# Shaping an antibody interface against an EthD family reductase

The target is an EthD family reductase from Pseudomonas. The site addressed here is mostly helical, with an adjoining loop and strand, and the binder is an antibody Fv made of a heavy and a light variable domain.

Target sequence: MYQIIVLYGVPTDSEAFDQYYKDVHIPLVQKMPHLKSFSVSEGPITIIGGGGPYYRIALLGYEDLKSLEDSQYSSEGMKASMDAANFATGGMTALVMEVKDSLQ

Starting Fv sequence: VH: EVQLVESGAEVKKPGSSVKVSCKASGDTSRHKYISWVRQAPGQGLEWMGGIIINLDLENYAQKFQGRVTITADESTSTAYMELSSLRSEDTAVYYCARAELIKKPYFRMYYVMDVWGQGTTVTVSS VL: QSALTQPASVSGSLGQSVTISCTGSSSDIGSNQYFSWYQQHPGKAPNLMIYDTNRASGVSNRFSGSKSGNTASLTISGLQAEDEADYYCSSVSNTFLYVFGGGTKLTVL

Predicted complex (target, then binder):
Amino acid sequence: MYQIIVLYGVPTDSEAFDQYYKDVHIPLVQKMPHLKSFSVSEGPITIIGGGGPYYRIALLGYEDLKSLEDSQYSSEGMKASMDAANFATGGMTALVMEVKDSLQ
Amino acid sequence: EVQLVESGAEVKKPGSSVKVSCKASGDTSRHKYISWVRQAPGQGLEWMGGIIINLDLENYAQKFQGRVTITADESTSTAYMELSSLRSEDTAVYYCARAELIKKPYFRMYYVMDVWGQGTTVTVSS
Amino acid sequence: QSALTQPASVSGSLGQSVTISCTGSSSDIGSNQYFSWYQQHPGKAPNLMIYDTNRASGVSNRFSGSKSGNTASLTISGLQAEDEADYYCSSVSNTFLYVFGGGTKLTVL
């Protein structure tokens, strides 16, 4: 299974970020093909031990690498990526990784 | 072979607005992202914003947020840039450019400006 | 202004080589910053020369791009008179926000 983790920094206007993210951005991400899961952080994010602030975190799950690539390079994926510039005034970092259930 | 043809030169007064057009001709199958770049006399290149034509999705450089509006008409393969509240500092050549998508390993992609219009001179004077 | 730093000018003699640098800021613990290079002759639109380390279609092999850390370099070998122009580096963010360097004027002596 593959995941994209999106880390948003503190925006210049938190209320504008929240409204736009909910009303515009989330619906765009929901249209992306091949998504197996889509989760968004709610409320303040605590860094254990302290450190630089994150404002919002999103997790996008895919079955495999090809599904992730096809989703990201789709028209819907490109639209979602470009739309981030409309609200992510505190910056955005995206991480891609393979994940494995290790509770076994 | 794509060509970009921009609208003609304009002379404007401070406080007015200008709308520059950029029409693509030739093979437009790759005509997805049009970017706008300006250059004041004797100055460097300054990116203003762009639009993905078939998605009607635009973004803007922070400096121009609130003054620039970029639109497109997919049926005519034309992009438009409108800059409002003009000042003398807005005197420049305004270029449109088609961006080509470059896919790189590890899920990286970006657009490079591979085709440029001829430029539109906008002069702002009282 | 721009987060990309270029020298304001460089010069070289006919037939020699010149290198133009472009330094960006560190973004993260990886150095995945991608640079592009544009050539602009006076009164003309810019022309794409290099994207990352690859030559654009139709660009002479006298032009080469390289990268080390957050610094990209454009090298022009066998300098010719027509190489006299302004050269701009650029980068783009993962949200499609572009930035240009301040430009470098190349003089061919």

Every structure and outcome below comes from computational prediction and an assessment of the modelled interface, with nothing measured in the laboratory. Residues are numbered sequentially along each chain, without a standard antibody scheme, and antibody positions are labelled heavy or light.

In the starting model, target Met82 is surrounded by heavy Tyr33, Ile52, Leu57 and Asn59 and by light Phe96. The third heavy-chain binding loop, CDR-H3, lies against the target from Leu65 to Tyr73 and reaches Val96, while CDR-L3 meets target Ala84, Ala85 and Met92. Each design makes one change to the best design so far and is compared with it.

## CDR-H3 and CDR-L3 on the helical surface

Heavy M109Y, in CDR-H3, is computed to be neutral. The methionine rests against target Tyr73, and the larger tyrosine keeps that contact while extending to target Met78. Elsewhere, light Asn94 gains a hydrogen bond to the backbone of target Met92, and heavy Asn59 slips away from target Met82. The rearrangement brings no net benefit, so the methionine stays.

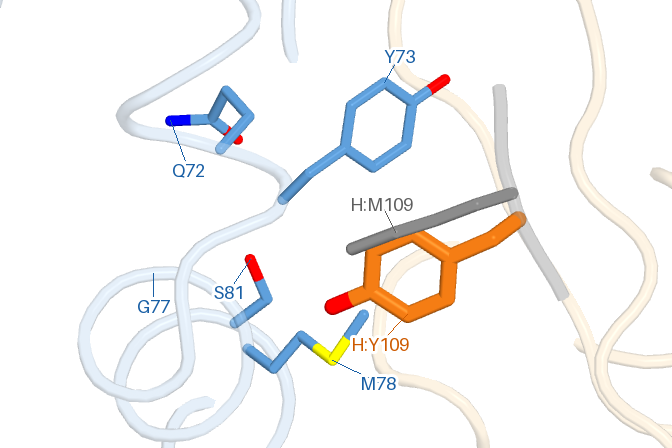
Heavy M109Y near target Tyr73, Met78 and Ser81, with the old side chain in gray, the new one in orange and target residues in blue. Each close-up shows one of several predicted models, with close polar atoms joined by dashes; the discussion ignores those that don't recur across predictions.

With light T95I, in CDR-L3, the modelled interface is about as good as before. Isoleucine keeps the branched shape of threonine but is entirely nonpolar, and both lie against target Ala84 and Met92. Light Asn94 now touches and hydrogen-bonds to target Met92, while heavy Leu55 loses target Lys79. Extra hydrophobicity seems to add little here, and the change is set aside.

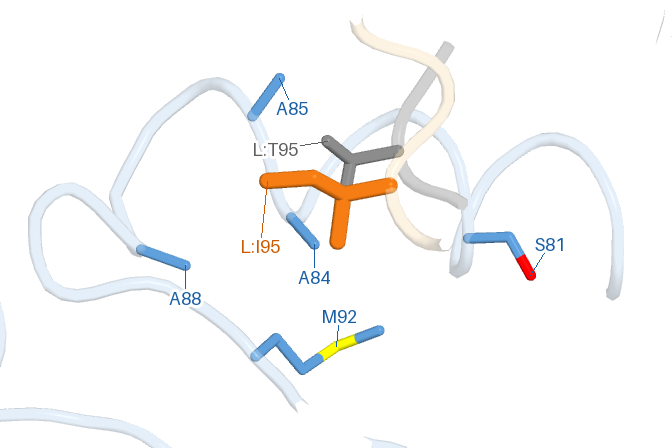
Light T95I beside target Ala84, Ala85 and Met92.

The calculation is indifferent to heavy K103Y in CDR-H3. Lysine and tyrosine both lean on target Tyr73, which suggests that the long hydrocarbon stem of lysine serves about as well as a ring. The contacts of heavy Leu55 with target Lys79 and heavy Phe107 with target Glu69 drop out. The lysine is retained.

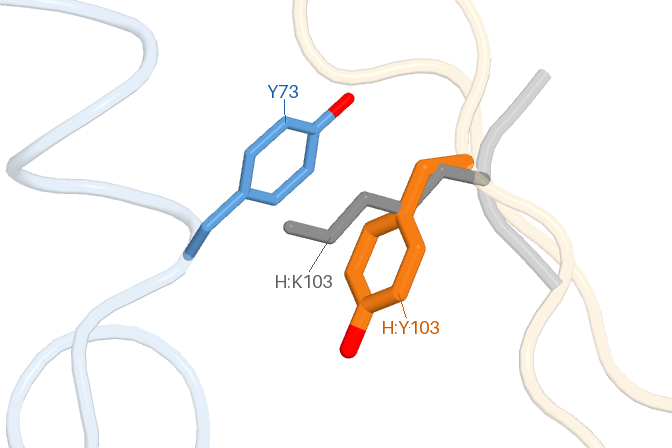
Heavy K103Y next to target Tyr73.

## Around target Met82 and Met92

Heavy I52A, in CDR-H2, brings neither a predicted gain nor a loss. Isoleucine touches target Met82, whereas the short alanine has no lasting contact with the target. Heavy Leu55 picks up target Met78, which may compensate, and other side chains still surround target Met82. The change is not carried forward.

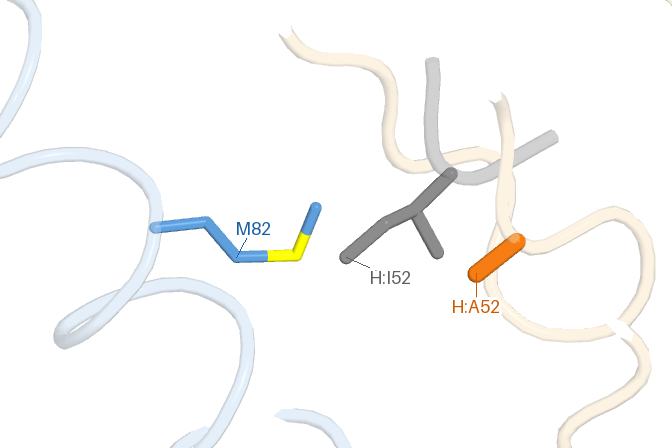
Heavy I52A alongside target Met82.

Light N94W, in CDR-L3, comes out level in the calculation. The asparagine only grazes target Ser81, Met92 and Ala94, while tryptophan settles its broad ring against the latter two. The contacts do not explain why this fuller packing earns nothing, and the asparagine stays.

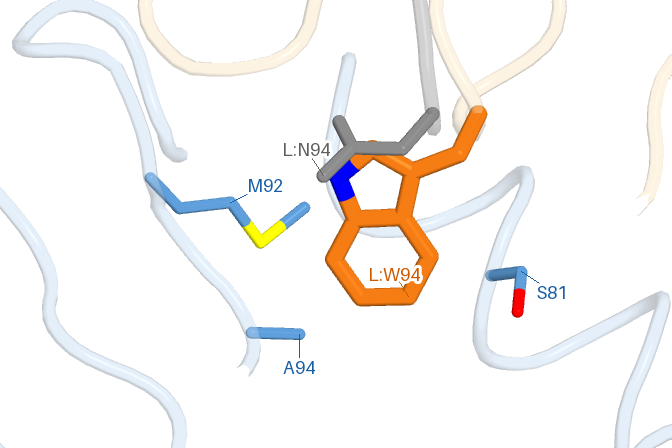
Light N94W with target Ser81, Met92 and Ala94.

Light F96P, in the same loop, is computed to be unfavorable. The phenylalanine ring lies against target Met82, and with proline the prediction cannot place the antibody reliably. Proline removes the aromatic surface and also restricts the backbone, so either lost packing or an altered loop shape could be responsible. The phenylalanine is kept.

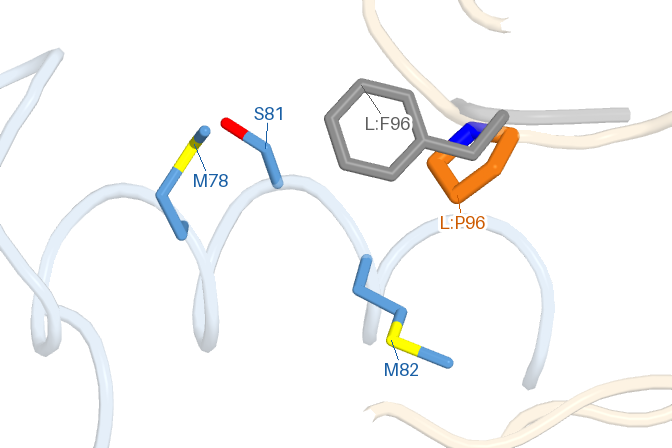
Light F96P near target Met78, Ser81 and Met82.

## Along CDR-H2

Heavy I51L makes no appreciable difference to the modelled interface. Neither isoleucine nor its isomer leucine holds a contact with the target, even though neighbouring heavy Ile52 does. Belonging to a binding loop does not necessarily put a side chain in the interface, and this change is left behind.

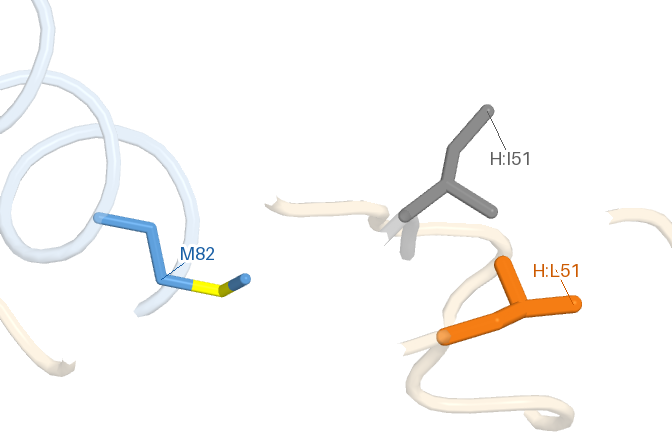
Heavy I51L, shown with target Met82.

Heavy N59D produces a large predicted loss. Asparagine sits against target Met82, but the aspartate variant has no trustworthy binding arrangement from which to read contacts. The two side chains are nearly the same size, so the likely problem is the negative charge, which is costly to strip of water beside a nonpolar surface. Losing the contact alone is a poor explanation, since it also disappears with heavy M109Y at no overall cost. The asparagine remains.

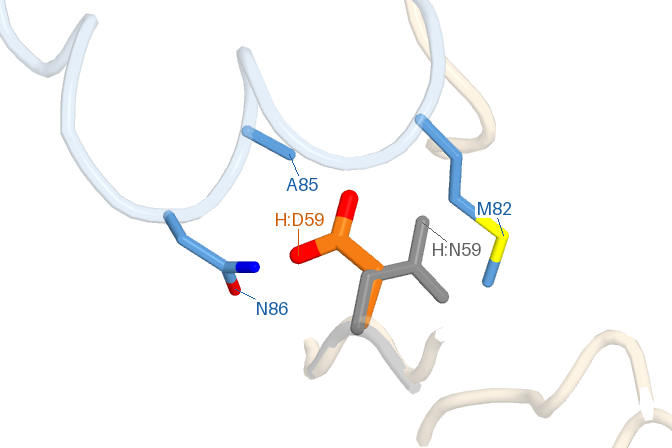
Heavy N59D, with the variant laid onto the earlier design's pose, near target Met82, Ala85 and Asn86.

Heavy I51F is neither favored nor disfavored by the calculation. Like isoleucine and leucine, phenylalanine finds no consistent partner on the target. Its effects are indirect: heavy Leu57 gains target Met78 and light Asn94 bonds to the target Met92 backbone, while heavy Leu55 and Phe107 let go of target Lys79 and Glu69, respectively. The starting Fv is still the best design so far.

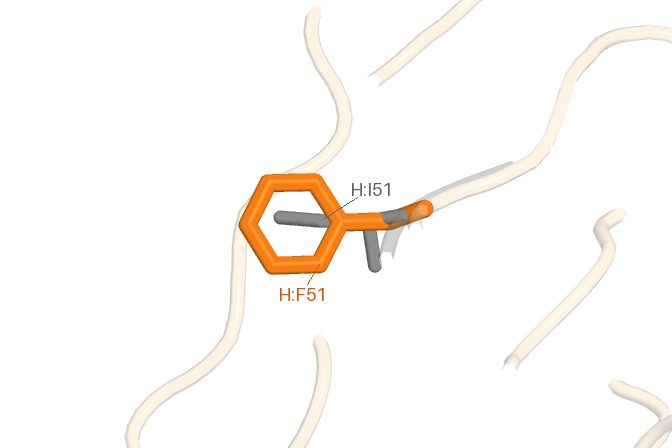
Heavy I51F, with the old binder laid onto the new pose and no target residue close enough to draw.

## CDR-H3 from target Leu65 to Met82

Heavy F107G is strongly favored by the calculation and becomes the best design so far. The phenylalanine presses against target Leu65, Leu68, Glu69 and Val96, whereas glycine only brushes target Leu68, Glu69, Gln72 and Tyr73. Around it, heavy Tyr106 gains contact with target Val96, light Asn94 bonds to the target Met92 backbone, and heavy Leu55 loses target Lys79.

Those last two shifts also occur in neutral designs, so they are unlikely to account for the gain. More plausibly, the bulky ring holds the loop in an awkward position, and glycine, with no side chain and more backbone freedom, lets it settle. A residue can touch the target extensively and still hinder the fit of its neighbours.

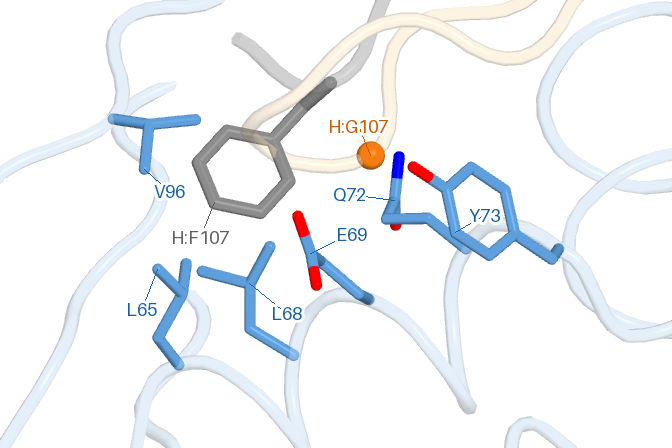
Heavy F107G among target Leu65, Leu68, Glu69, Gln72, Tyr73 and Val96.

On this glycine-bearing loop, heavy M109T leaves the computed outcome essentially unchanged. Methionine now lies against target Met78, and the shorter, more polar threonine touches target Tyr73 instead. This looks like an even exchange of partners, and the methionine is retained.

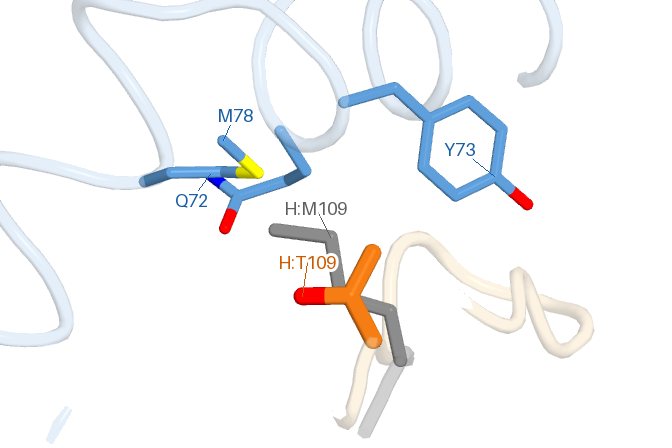
Heavy M109T beside target Gln72, Tyr73 and Met78.

Heavy Y106F is computed to be neutral. Both rings cover target Leu65 and Val96, and the backbone hydrogen bond to target Glu69 persists. The tyrosine hydroxyl, which is all that distinguishes the two, therefore appears dispensable. Removing it offers no advantage either, so tyrosine stays.

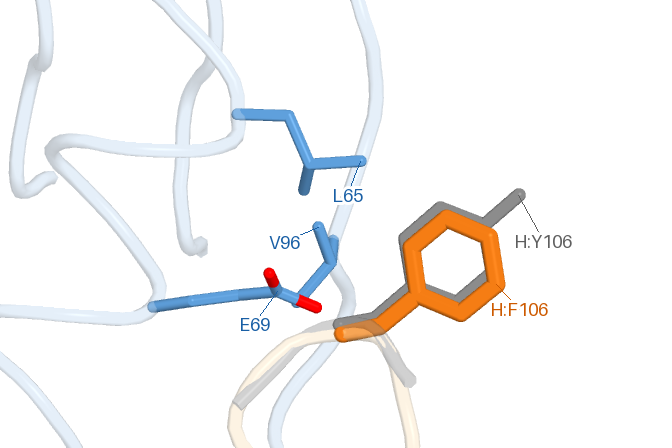
Heavy Y106F with target Leu65, Glu69 and Val96.

With heavy Y111F, the modelled interface improves. Tyrosine makes only glancing contact with target Met78, while phenylalanine rests firmly against it. The flexible, sulfur-containing side chain of methionine pairs well with aromatic rings, and removing the polar hydroxyl probably lets this ring fit more snugly. The same substitution can thus be neutral at one position and useful at another. It joins heavy F107G in the best design so far.

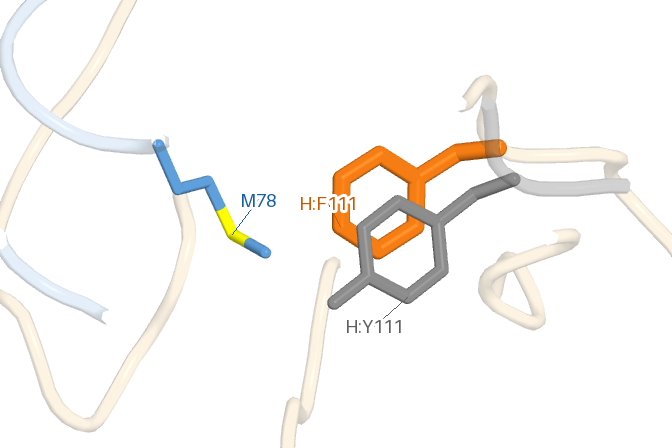
Heavy Y111F next to target Met78.

Heavy M109F gives a predicted gain and is carried forward. In this background the methionine touches target Tyr73 and Met78, whereas phenylalanine lies along target Met78, Ser81 and Met82, on neighbouring turns of a helix. Heavy Phe111 also reaches target Met82, while heavy Asn59 loses its contact there.

A nonpolar ring seems well suited to this methionine-rich patch. Aromatic character alone may not be enough, since tyrosine at heavy position 109 is neutral, as is the small threonine. However, the tyrosine design lacks heavy F107G and Y111F, so the difference could lie in the hydroxyl or in the surrounding loop.

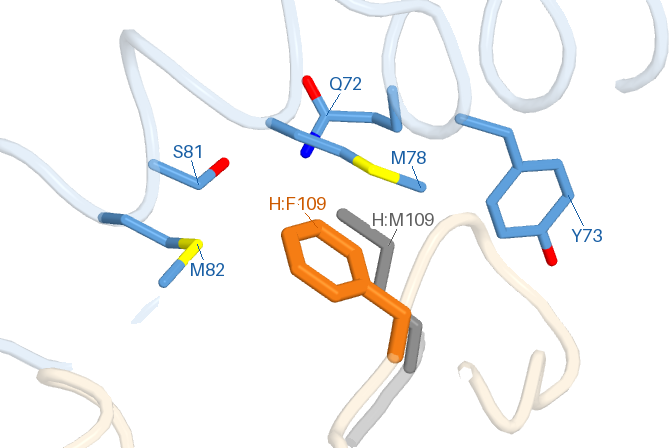
Heavy M109F near target Tyr73, Met78, Ser81 and Met82.

## CDR-H1 beside target Ser75

Heavy H31Y is computed to be on a par with the best design so far. Histidine contacts target Ser75 and Met78, and tyrosine keeps both while adding hydrogen bonds to the backbone of target Tyr73 and Ser75. Meanwhile, heavy Tyr33 and Phe111 lose their hold on target Met82. The lost packing may cancel the new bonds, which must also replace bonds to water. The histidine is kept.

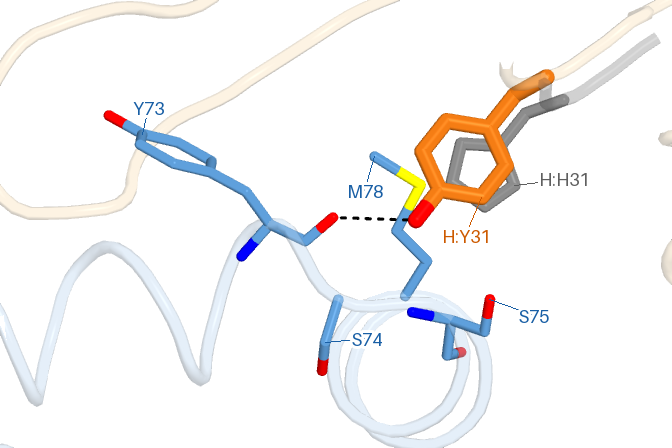
Heavy H31Y alongside target Tyr73, Ser74, Ser75 and Met78.

## The interface as a whole

The best design overall carries heavy F107G/M109F/Y111F. The calculation favors it over the starting Fv by a large margin, and its interface is predicted with confidence.

Final Fv sequence: VH: EVQLVESGAEVKKPGSSVKVSCKASGDTSRHKYISWVRQAPGQGLEWMGGIIINLDLENYAQKFQGRVTITADESTSTAYMELSSLRSEDTAVYYCARAELIKKPYGRFYFVMDVWGQGTTVTVSS VL: QSALTQPASVSGSLGQSVTISCTGSSSDIGSNQYFSWYQQHPGKAPNLMIYDTNRASGVSNRFSGSKSGNTASLTISGLQAEDEADYYCSSVSNTFLYVFGGGTKLTVL

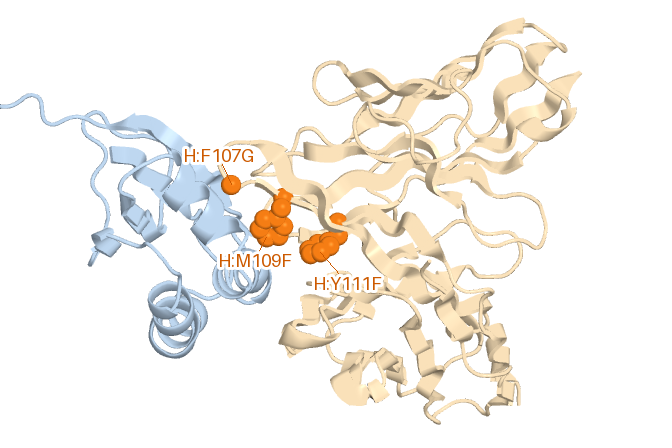
The whole final complex, with the target in pale blue, the antibody in pale orange and the changes heavy F107G/M109F/Y111F as orange spheres.

The predictions favor a binder that covers target Met78 and Met82 with nonpolar and aromatic side chains. Phenylalanine is the preferred residue among those tried at heavy positions 109 and 111 and light position 96. Heavy Tyr33, Ile52, Leu57 and Leu101 complete the patch, although alanine is tolerated at heavy position 52 in the starting Fv.

Toward target Leu65 and Tyr73, the models favor glycine over phenylalanine at heavy position 107, the largest single predicted gain. Beside it, a ring at heavy position 106, with or without a hydroxyl, covers target Leu65 and Val96. Backbone hydrogen bonds link heavy Lys104 and Gly107 with target Tyr73, and heavy Tyr106 with target Glu69. Further polar links join heavy Arg30 to target Ser75 and light Asn94 to the target Met92 backbone.

The calculations argue against aspartate at heavy position 59 and proline at light position 96. They show no benefit from larger or more hydrophobic side chains at heavy positions 31, 51 and 103 or light positions 94 and 95. What they favor is room for CDR-H3 to settle against the target, with phenylalanine rings over the two helical methionines.